# Antibody substitutions against a Bdellovibrionales DUF4258 protein

The target is a DUF4258 domain-containing protein from Bdellovibrionales.

Target sequence (residues cited without a prefix): MPIKKVTVIQDVITALEGGALIPSKHALLQMKERNIDLSDVEEAVYRAVREEQKDSLTEQGMDWKYAIRGMNDNGDKDLRLVVVYLDAPKMLLVTAIDKNK

Starting antibody Fv (H: for heavy, L: for light, each chain numbered sequentially): VH: DVQLQESGPSLVKPSQTLSLTCSVTGDSITSGSWSWIRKFPGNRLEYMGYVSKGGTTHYNPSLKSRISITRDTSKNQYYLDLNSVTTEDTATYYCANILRGYWGQGTLVTVSA VL: DIVLTQSPATLSVTPGNSVSLSCRASQSIDSVLHWYQQKSHESPRLLIKAVSTLASGIPSRFSGSGSGTDFTLSINSVETEDFGMYFCQQARNFLDTFGGGTKLEIK

The predicted pose of the binder on its target:
């Protein structure tokens, strides 16, 4: 099993501020469908907690997918964000789910 | 560059409403969340509340019955009203976008008979 | 609500020495803790985001560490411009909370 990162929220913030948080095609579609913009994601990350029980391995089992959970400032979106590390400093946003649906 | 500037009276009498304006230039107030923070004599900071990009407000529970934060997007301004003030509300008041690290210079408001 | 307790209340240091400032949370806050500096007659200035990420333009002598309930701001080789108040801050569940502050002063 690959070793889990312990600085996930810090790394997501760094990636987001540096323009290196890359949404997947799937995440972009989810964001459009739910009217989630980048400011919602940023707001949620700055209030986020880890949801370690929602972490999973990638299909090949070589990397972790990391879950974080936070509310936007409006209070109308409770986001689960799932990220994967790419070549530093990049990260991939795989999933953006609004749990308030 | 984004700039925030507080304006309003420097002296308010007890039982009156303290009203302040924050004028924002260089960014739209609909792009993020905008806060009021105060610093008491003795250097303690208190977060008072914010208005979100969507116009939703969230207040410190200790102030909930007395505080109102509103905005005027056409003027790119947001406002603080604090009702029924006492001398314990004497503080330097700051407007801020905490997430972005933008702060006004602060304005001292003294509550005195 | 989360209470942030900063210690010591005052820290006297000779320039050139290193110091550490403590912030303890009443419950776990999973690495979303920020540090601010406020010098006399100035507005607060963001130093460190999310425990350890330096804000833009902040010198590398500042660093942050910690997790869960215990967080530390370190200043390596304090300079005369560093004296002032230091606050930790968190923003969980819609409300920001500030610690009581640590005054860093010349010894």

All structures and binding outcomes here are predictions from modeled interfaces, not measurements.

## Trial 1

L:Ser52 to His and L:Asn93 to His are together predicted to be very harmful relative to the starting design. The original residues, in CDR-L2 and CDR-L3, only graze target Gln10 and Arg47, respectively. Imidazole rings may be too bulky here, but the variant cannot be placed reliably on the target, so the cause is unresolved. The starting design remains the running best.

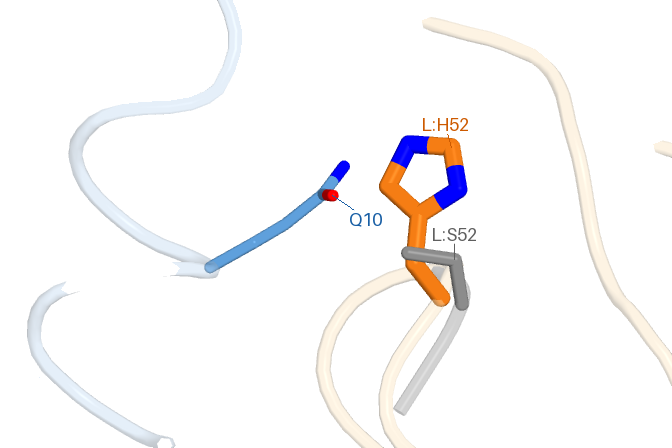
L:Ser52 to His near Gln10, with the variant laid onto the earlier pose; close-ups show old side chains in gray, new ones in orange and target residues in blue. The close-ups each come from a single predicted structure, whose polar contacts are dashed; a bond that most other predictions lack is treated as absent in the text.

## Trial 2

H:Lys53 to Arg and H:Leu99 to Arg are predicted to strengthen binding. In CDR-H2, the lysine forms salt bridges with target Asp37 and Asp40 and a hydrogen bond to Ser39. Arginine keeps those bridges, adds one to Glu43 and simply rests against Ser39. Its broad guanidinium group plausibly suits this acidic cluster.

In CDR-H3, H:Arg99 retains the leucine's contact with Tyr46, gives up Glu42 and pairs with Asp73, although it lies near the like-charged Arg47. Elsewhere, H:Tyr50 gains a hydrogen bond to Arg47. Neither substitution can be credited alone, and both enter the running best.

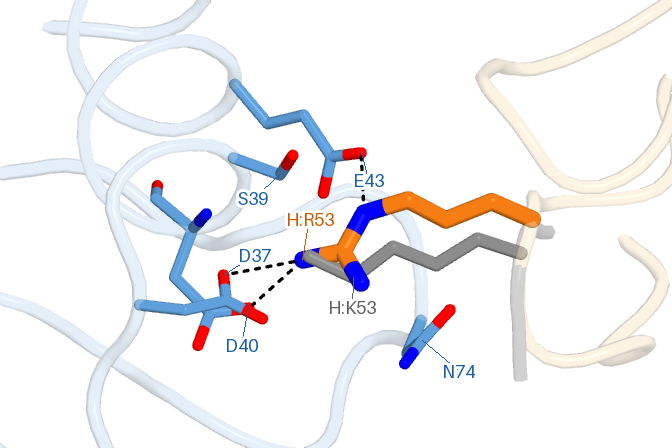
H:Lys53 to Arg with target Asp37, Ser39, Asp40, Glu43 and Asn74.

## Trial 3

H:Thr56 to Ile is predicted to be harmless, with no clear gain. Both β-branched side chains lie against target Asn74, suggesting that this CDR-H2 contact does not need a hydroxyl. L:Ser31 also loses contact with Ile9 and Gln10, at no evident cost. Threonine is kept.

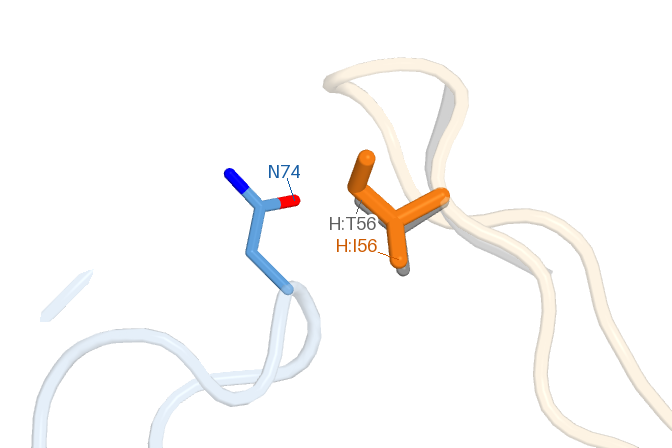
H:Thr56 to Ile beside target Asn74.

## Trial 4

Combining H:Thr56 to Glu with L:Ser31 to Arg is expected to reduce affinity sharply. The threonine touches target Asn74, and the CDR-L1 serine touches Ile9 and Gln10, but the variant has no dependable binding geometry. Glutamate might be repelled by nearby Asp73, or arginine might crowd the helix carrying Ile9. Both substitutions are discarded.

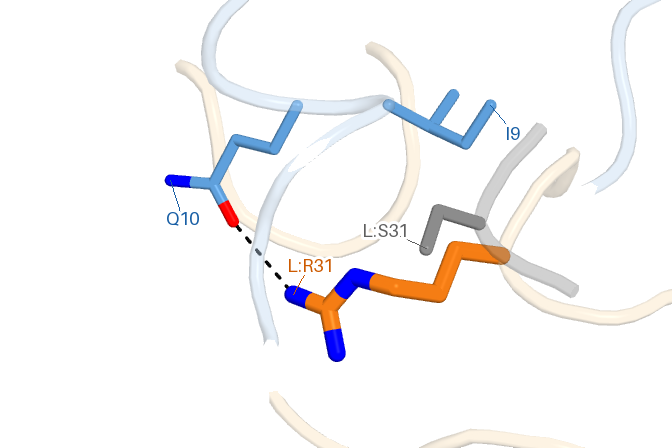
L:Ser31 to Arg with target Ile9 and Gln10.

## Trial 5

With H:Ser52 to Leu, the antibody is predicted to bind much worse. This CDR-H2 serine sits against target Asp73 and Asn74 and hydrogen-bonds to the latter, whereas leucine only touches Asn74. The pose shifts: H:Arg53 loses its salt bridges to Asp40 and Glu43, and H:Tyr50 its bond to Arg47, which now pairs with L:Asp96. A larger, nonpolar side chain probably cannot fit this close to the target loop. Serine stays.

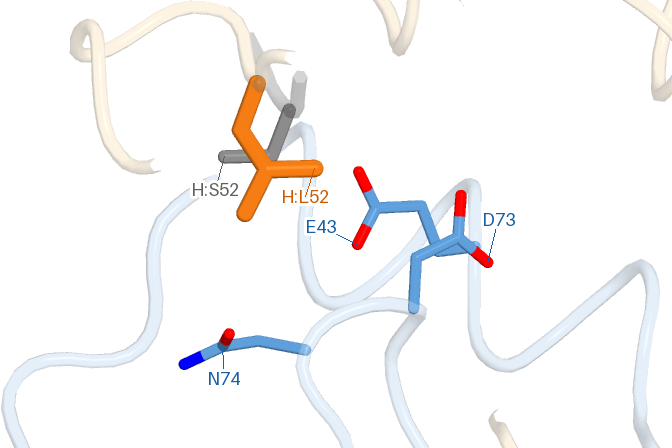
H:Ser52 to Leu with target Glu43, Asp73 and Asn74, the old binder laid onto the new pose.

## Trial 6

H:Thr56 to Ile together with H:Arg99 to Phe is predicted to weaken binding greatly. Isoleucine again preserves the Asn74 contact, while phenylalanine stays against Tyr46 but cannot pair with Asp73. Because the isoleucine alone is neutral in trial 3, phenylalanine is the likelier cause, perhaps because it puts a large nonpolar ring among charged target residues. Neither is retained.

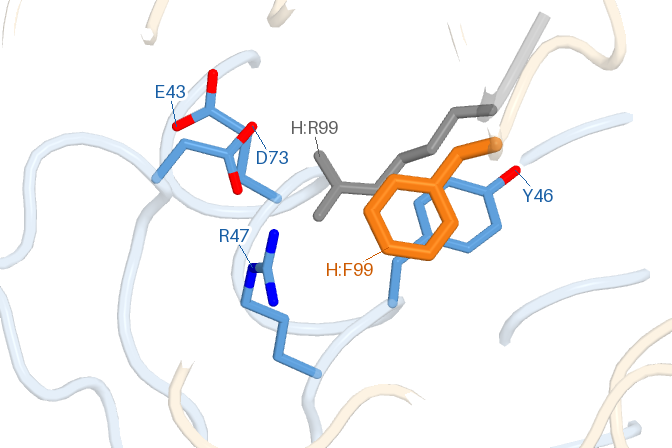
H:Arg99 to Phe with target Glu43, Tyr46, Arg47 and Asp73.

## Trial 7

L:Arg92 to Leu is expected to leave affinity about unchanged. The CDR-L3 arginine leans on target Val49 without forming a salt bridge, and leucine only brushes Val49 and Arg47. Neither the charge nor the closer contact appears important, and the running best stands.

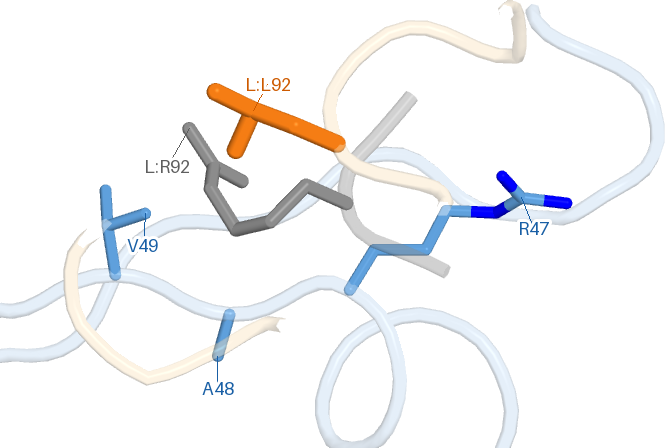
L:Arg92 to Leu with target Arg47, Ala48 and Val49.

## Trial 8

The pair H:Gly54 to Asp and H:His58 to Arg is predicted to be harmless but no better. Aspartate hydrogen-bonds to target Asn74, as the glycine backbone does. Arginine loses the histidine's bond to the Asp73 backbone and merely skims Asp73 and Gly75. H:Ser52 loosens against the loop and H:Tyr50 releases Arg47, while L:Val32 gains contact with Arg47. These changes may offset one another, and the pair is not adopted.

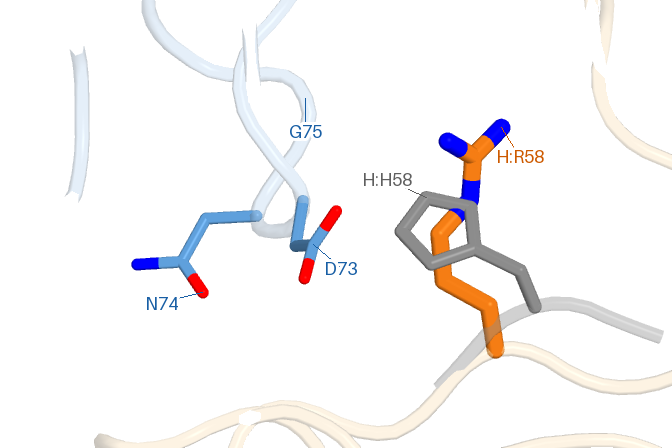
H:His58 to Arg with target Asp73, Asn74 and Gly75.

## Trial 9

H:Arg99 to Pro is predicted to be harmful. Proline makes no lasting contact with the target, so both the Tyr46 packing and the Asp73 salt bridge disappear. Its ring may also constrain the short CDR-H3. New contacts from H:His58 to the Asn74 backbone and from L:Val32 to Arg47 evidently do not compensate, and arginine stays.

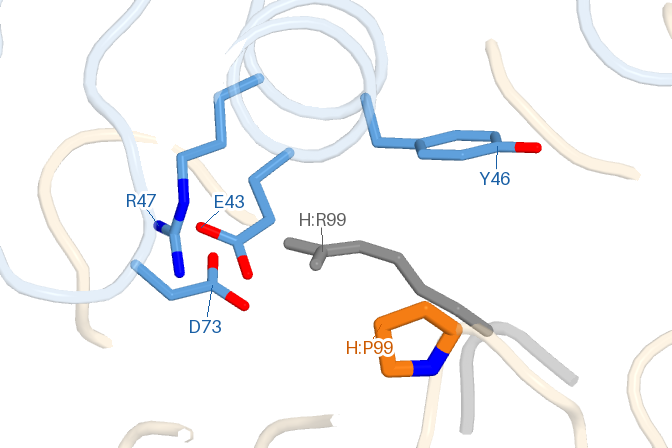
H:Arg99 to Pro with target Glu43, Tyr46, Arg47 and Asp73.

## Trial 10

A variant with H:Arg53 to Val and L:Lys49 to Ile is predicted to bind far worse. The arginine pairs with target Asp37, Asp40 and Glu43, and the framework lysine with Glu17. Neither hydrophobic replacement can form a salt bridge, and no reliable pose emerges. Lost charge pairing is a plausible cause, though the share of each site is unknown. Both basic residues are kept.

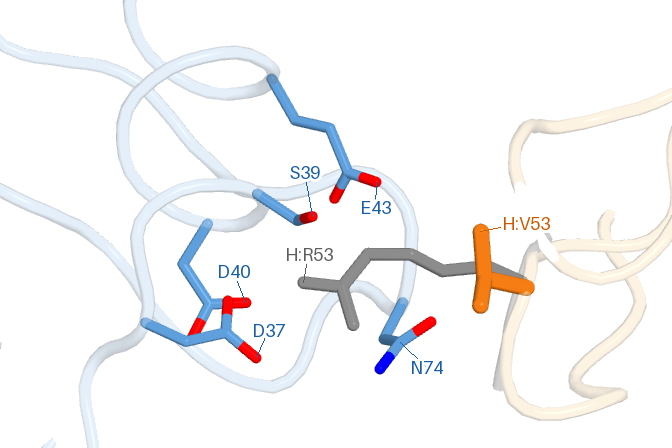
H:Arg53 to Val, laid onto the earlier pose, with target Asp37, Ser39, Asp40, Glu43 and Asn74.

## Trial 11

L:Thr53 to Leu is expected to enhance affinity. In the running best, this CDR-L2 threonine scarcely reaches target Thr14, while leucine settles against Ile13 on the same helix. Covering that hydrophobic side chain probably explains the gain. Elsewhere, H:His58 bonds to the Asn74 backbone, and close packing is lost between L:Ser31 and Gln10 and between L:Lys49 and Glu17. The leucine joins the running best.

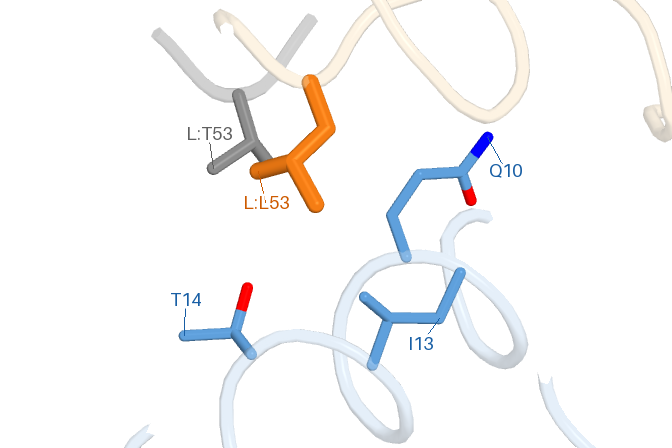
L:Thr53 to Leu with target Gln10, Ile13 and Thr14.

## Trial 12

L:Asp30 to Asn and L:Ala91 to Leu are predicted to have little joint effect on binding. In CDR-L1, asparagine keeps the aspartate's contact with target Val49 but not its hydrogen bond to the Arg50 backbone. In CDR-L3, leucine exchanges a faint contact with Arg47 for a faint one with Tyr46, so its extra bulk seems to find little use. Neither is carried forward.

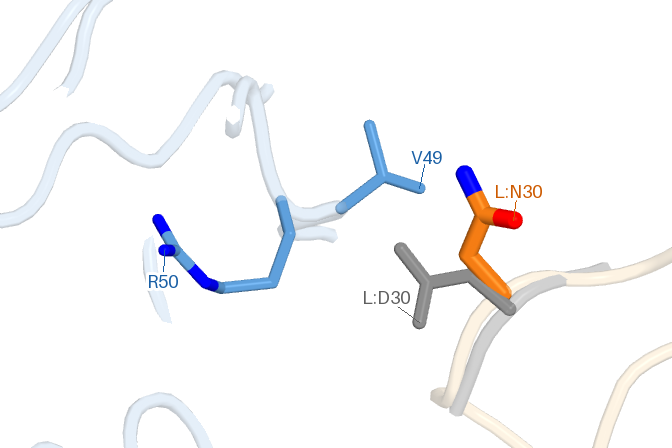
L:Asp30 to Asn with target Val49 and Arg50.

## Trial 13

H:Tyr50 to Phe is predicted to be harmless. Removing the hydroxyl in CDR-H2 eliminates hydrogen bonds to target Arg47 and the Asp73 backbone, but the ring still lies against Asp73. Those bonds seem to add little, possibly because water can satisfy the same groups. With no gain, tyrosine remains.

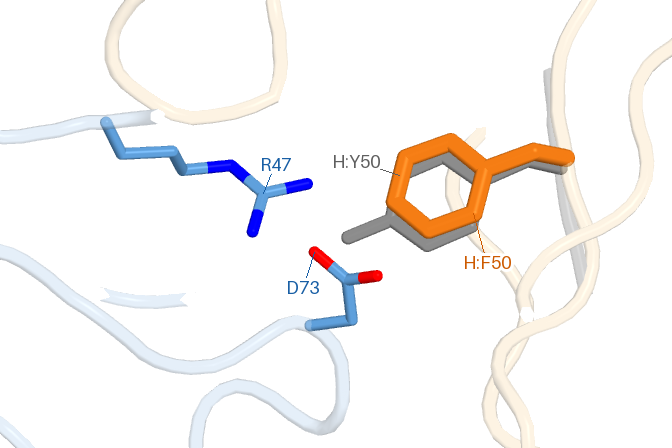
H:Tyr50 to Phe with target Arg47 and Asp73.

## Trial 14

L:Ser31 to Thr combined with L:Phe94 to Leu is predicted to be helpful. Threonine, like serine, has only marginal contact with target Ile9 and Gln10, and no longer grazes Ala48. In CDR-L3, leucine meets the same residues as phenylalanine: Arg47, Met71 and Gly75. H:Ser33 gains packing against Asp73, which may reflect a closer fit, but the contacts do not clearly explain the result. Both substitutions pass into the running best.

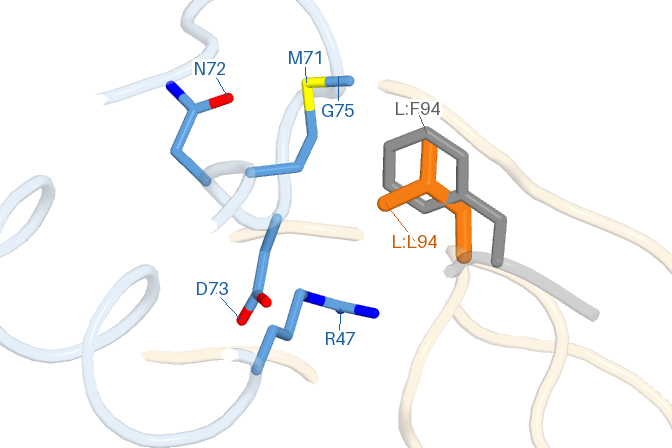
L:Phe94 to Leu with target Arg47, Met71, Asn72, Asp73 and Gly75.

## Trial 15

With H:Arg99 to His, the antibody is predicted to bind about as well. Histidine keeps the Tyr46 contact, replaces the Asp73 salt bridge with a hydrogen bond and removes the like-charge pairing with Arg47. Elsewhere, L:Ser52 bonds to Gln10, while H:Tyr50 releases Arg47 and L:Leu94 leaves Gly75. Set against phenylalanine and proline, this suggests that a polar link to Asp73 matters more than a full charge. Arginine is retained.

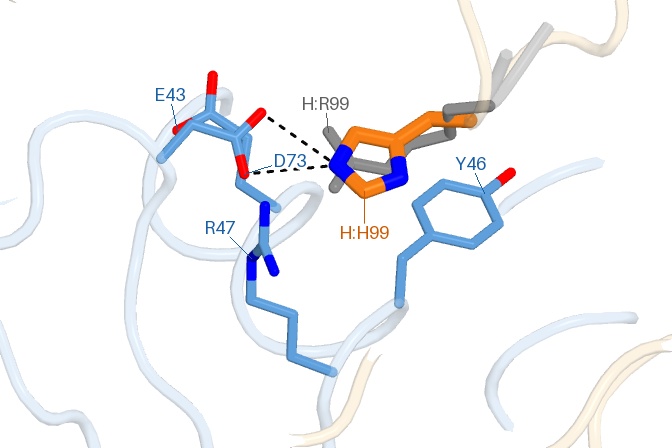
H:Arg99 to His with target Glu43, Tyr46, Arg47 and Asp73.

## Trial 16

L:Asn93 to Ala is expected to make little difference to affinity. The asparagine bonds to target Arg47 through its own backbone, and alanine keeps only a glancing contact. Both that bond and the amide side chain appear dispensable. The running best is unchanged.

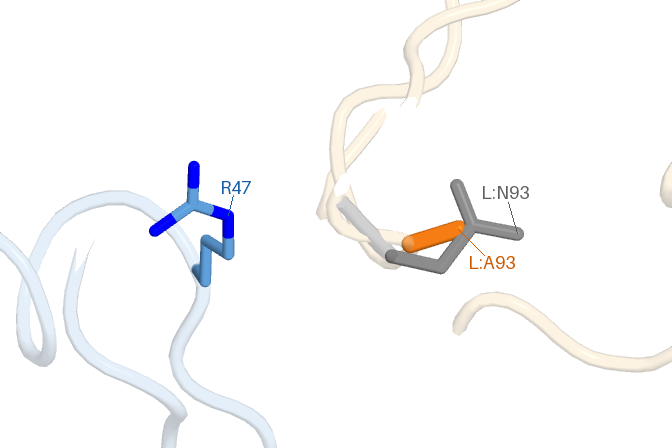
L:Asn93 to Ala beside target Arg47.

## Trial 17

H:His58 to Ser is predicted to be harmless. The shorter serine loses the hydrogen bond to the target Asp73 backbone and has no persistent contact, while the L:Ala91 backbone gains a bond to Arg47. Together with trial 8, this suggests that the histidine contributes little. Serine offers no advantage and is not adopted.

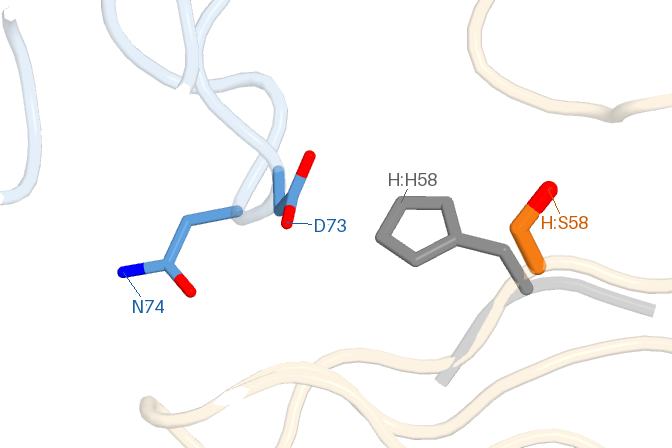
H:His58 to Ser with target Asp73 and Asn74.

## Trial 18

H:Arg53 to Tyr with L:Ala91 to Tyr is predicted to weaken binding. H:Tyr53 touches target Ser39, Glu43 and Asn74 and hydrogen-bonds to Asp40, but the arginine's salt bridges are gone. L:Tyr91 presses against Tyr46 and Arg47, which alanine hardly reaches. H:Arg99 also loses its Asp73 bridge, and the bonds from H:Tyr50 to Arg47 and H:Thr56 to Asn74 break. Added aromatic contact apparently cannot replace charge pairing, although either tyrosine could be responsible. Both are discarded.

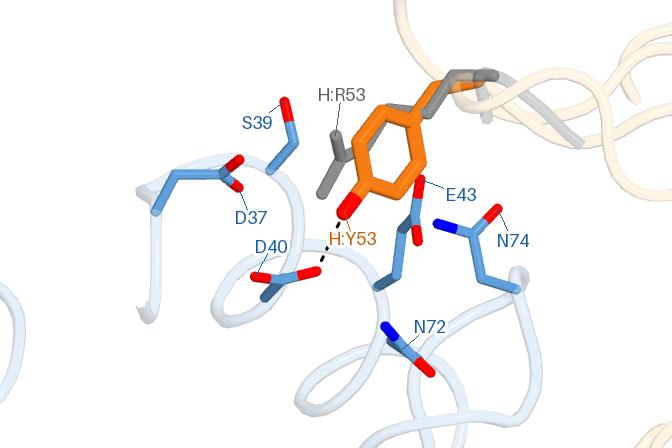
H:Arg53 to Tyr with target Asp37, Ser39, Asp40, Glu43, Asn72 and Asn74.

## Overall best design

The design from trial 14 is the best overall, with H:Arg53, H:Arg99, L:Thr31, L:Leu53 and L:Leu94. It is predicted to bind much better than the starting antibody, and its interface is modeled with confidence.

Final sequence: VH: DVQLQESGPSLVKPSQTLSLTCSVTGDSITSGSWSWIRKFPGNRLEYMGYVSRGGTTHYNPSLKSRISITRDTSKNQYYLDLNSVTTEDTATYYCANIRRGYWGQGTLVTVSA VL: DIVLTQSPATLSVTPGNSVSLSCRASQSIDTVLHWYQQKSHESPRLLIKAVSLLASGIPSRFSGSGSGTDFTLSINSVETEDFGMYFCQQARNLLDTFGGGTKLEIK

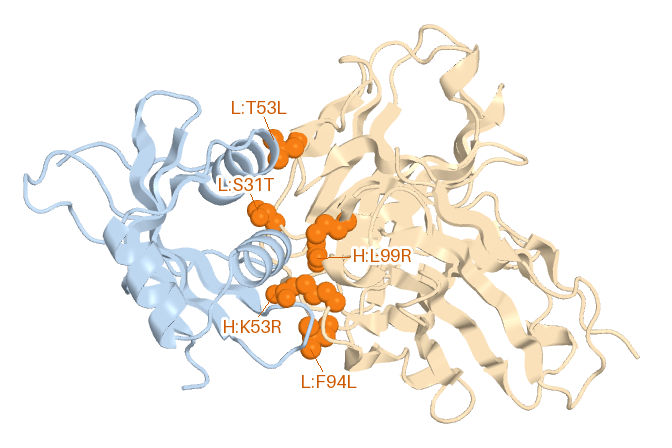
The final complex, with the target in pale blue, the binder in pale orange and side chains that differ from the start as orange spheres.

## What the predictions favor

The predictions favor basic residues facing the target's acidic surface. H:Arg53 serves Asp37, Asp40 and Glu43, L:Lys49 pairs with Glu17, and H:Arg100, which is never varied, pairs with Glu42. At H:99, arginine or histidine can lie against Tyr46 while making a polar link to Asp73. The target's Asp73–Asn74 loop suits a small polar residue at H:52, supported by H:Ser33 and an aromatic ring at H:50.

On the light chain, the models favor leucine at L:53 against Ile13. Leucine at L:94, against Arg47, Met71 and Gly75, is favored in combination with L:Thr31. Positions H:58, L:92 and L:93 tolerate some smaller side chains without predicted benefit.

The clearest choices to avoid are leucine at H:52 and proline or, probably, phenylalanine at H:99. Evidence from paired substitutions also argues against removing the charge at H:53 or L:49, introducing histidines at L:52 and L:93, and combining H:Glu56 with L:Arg31.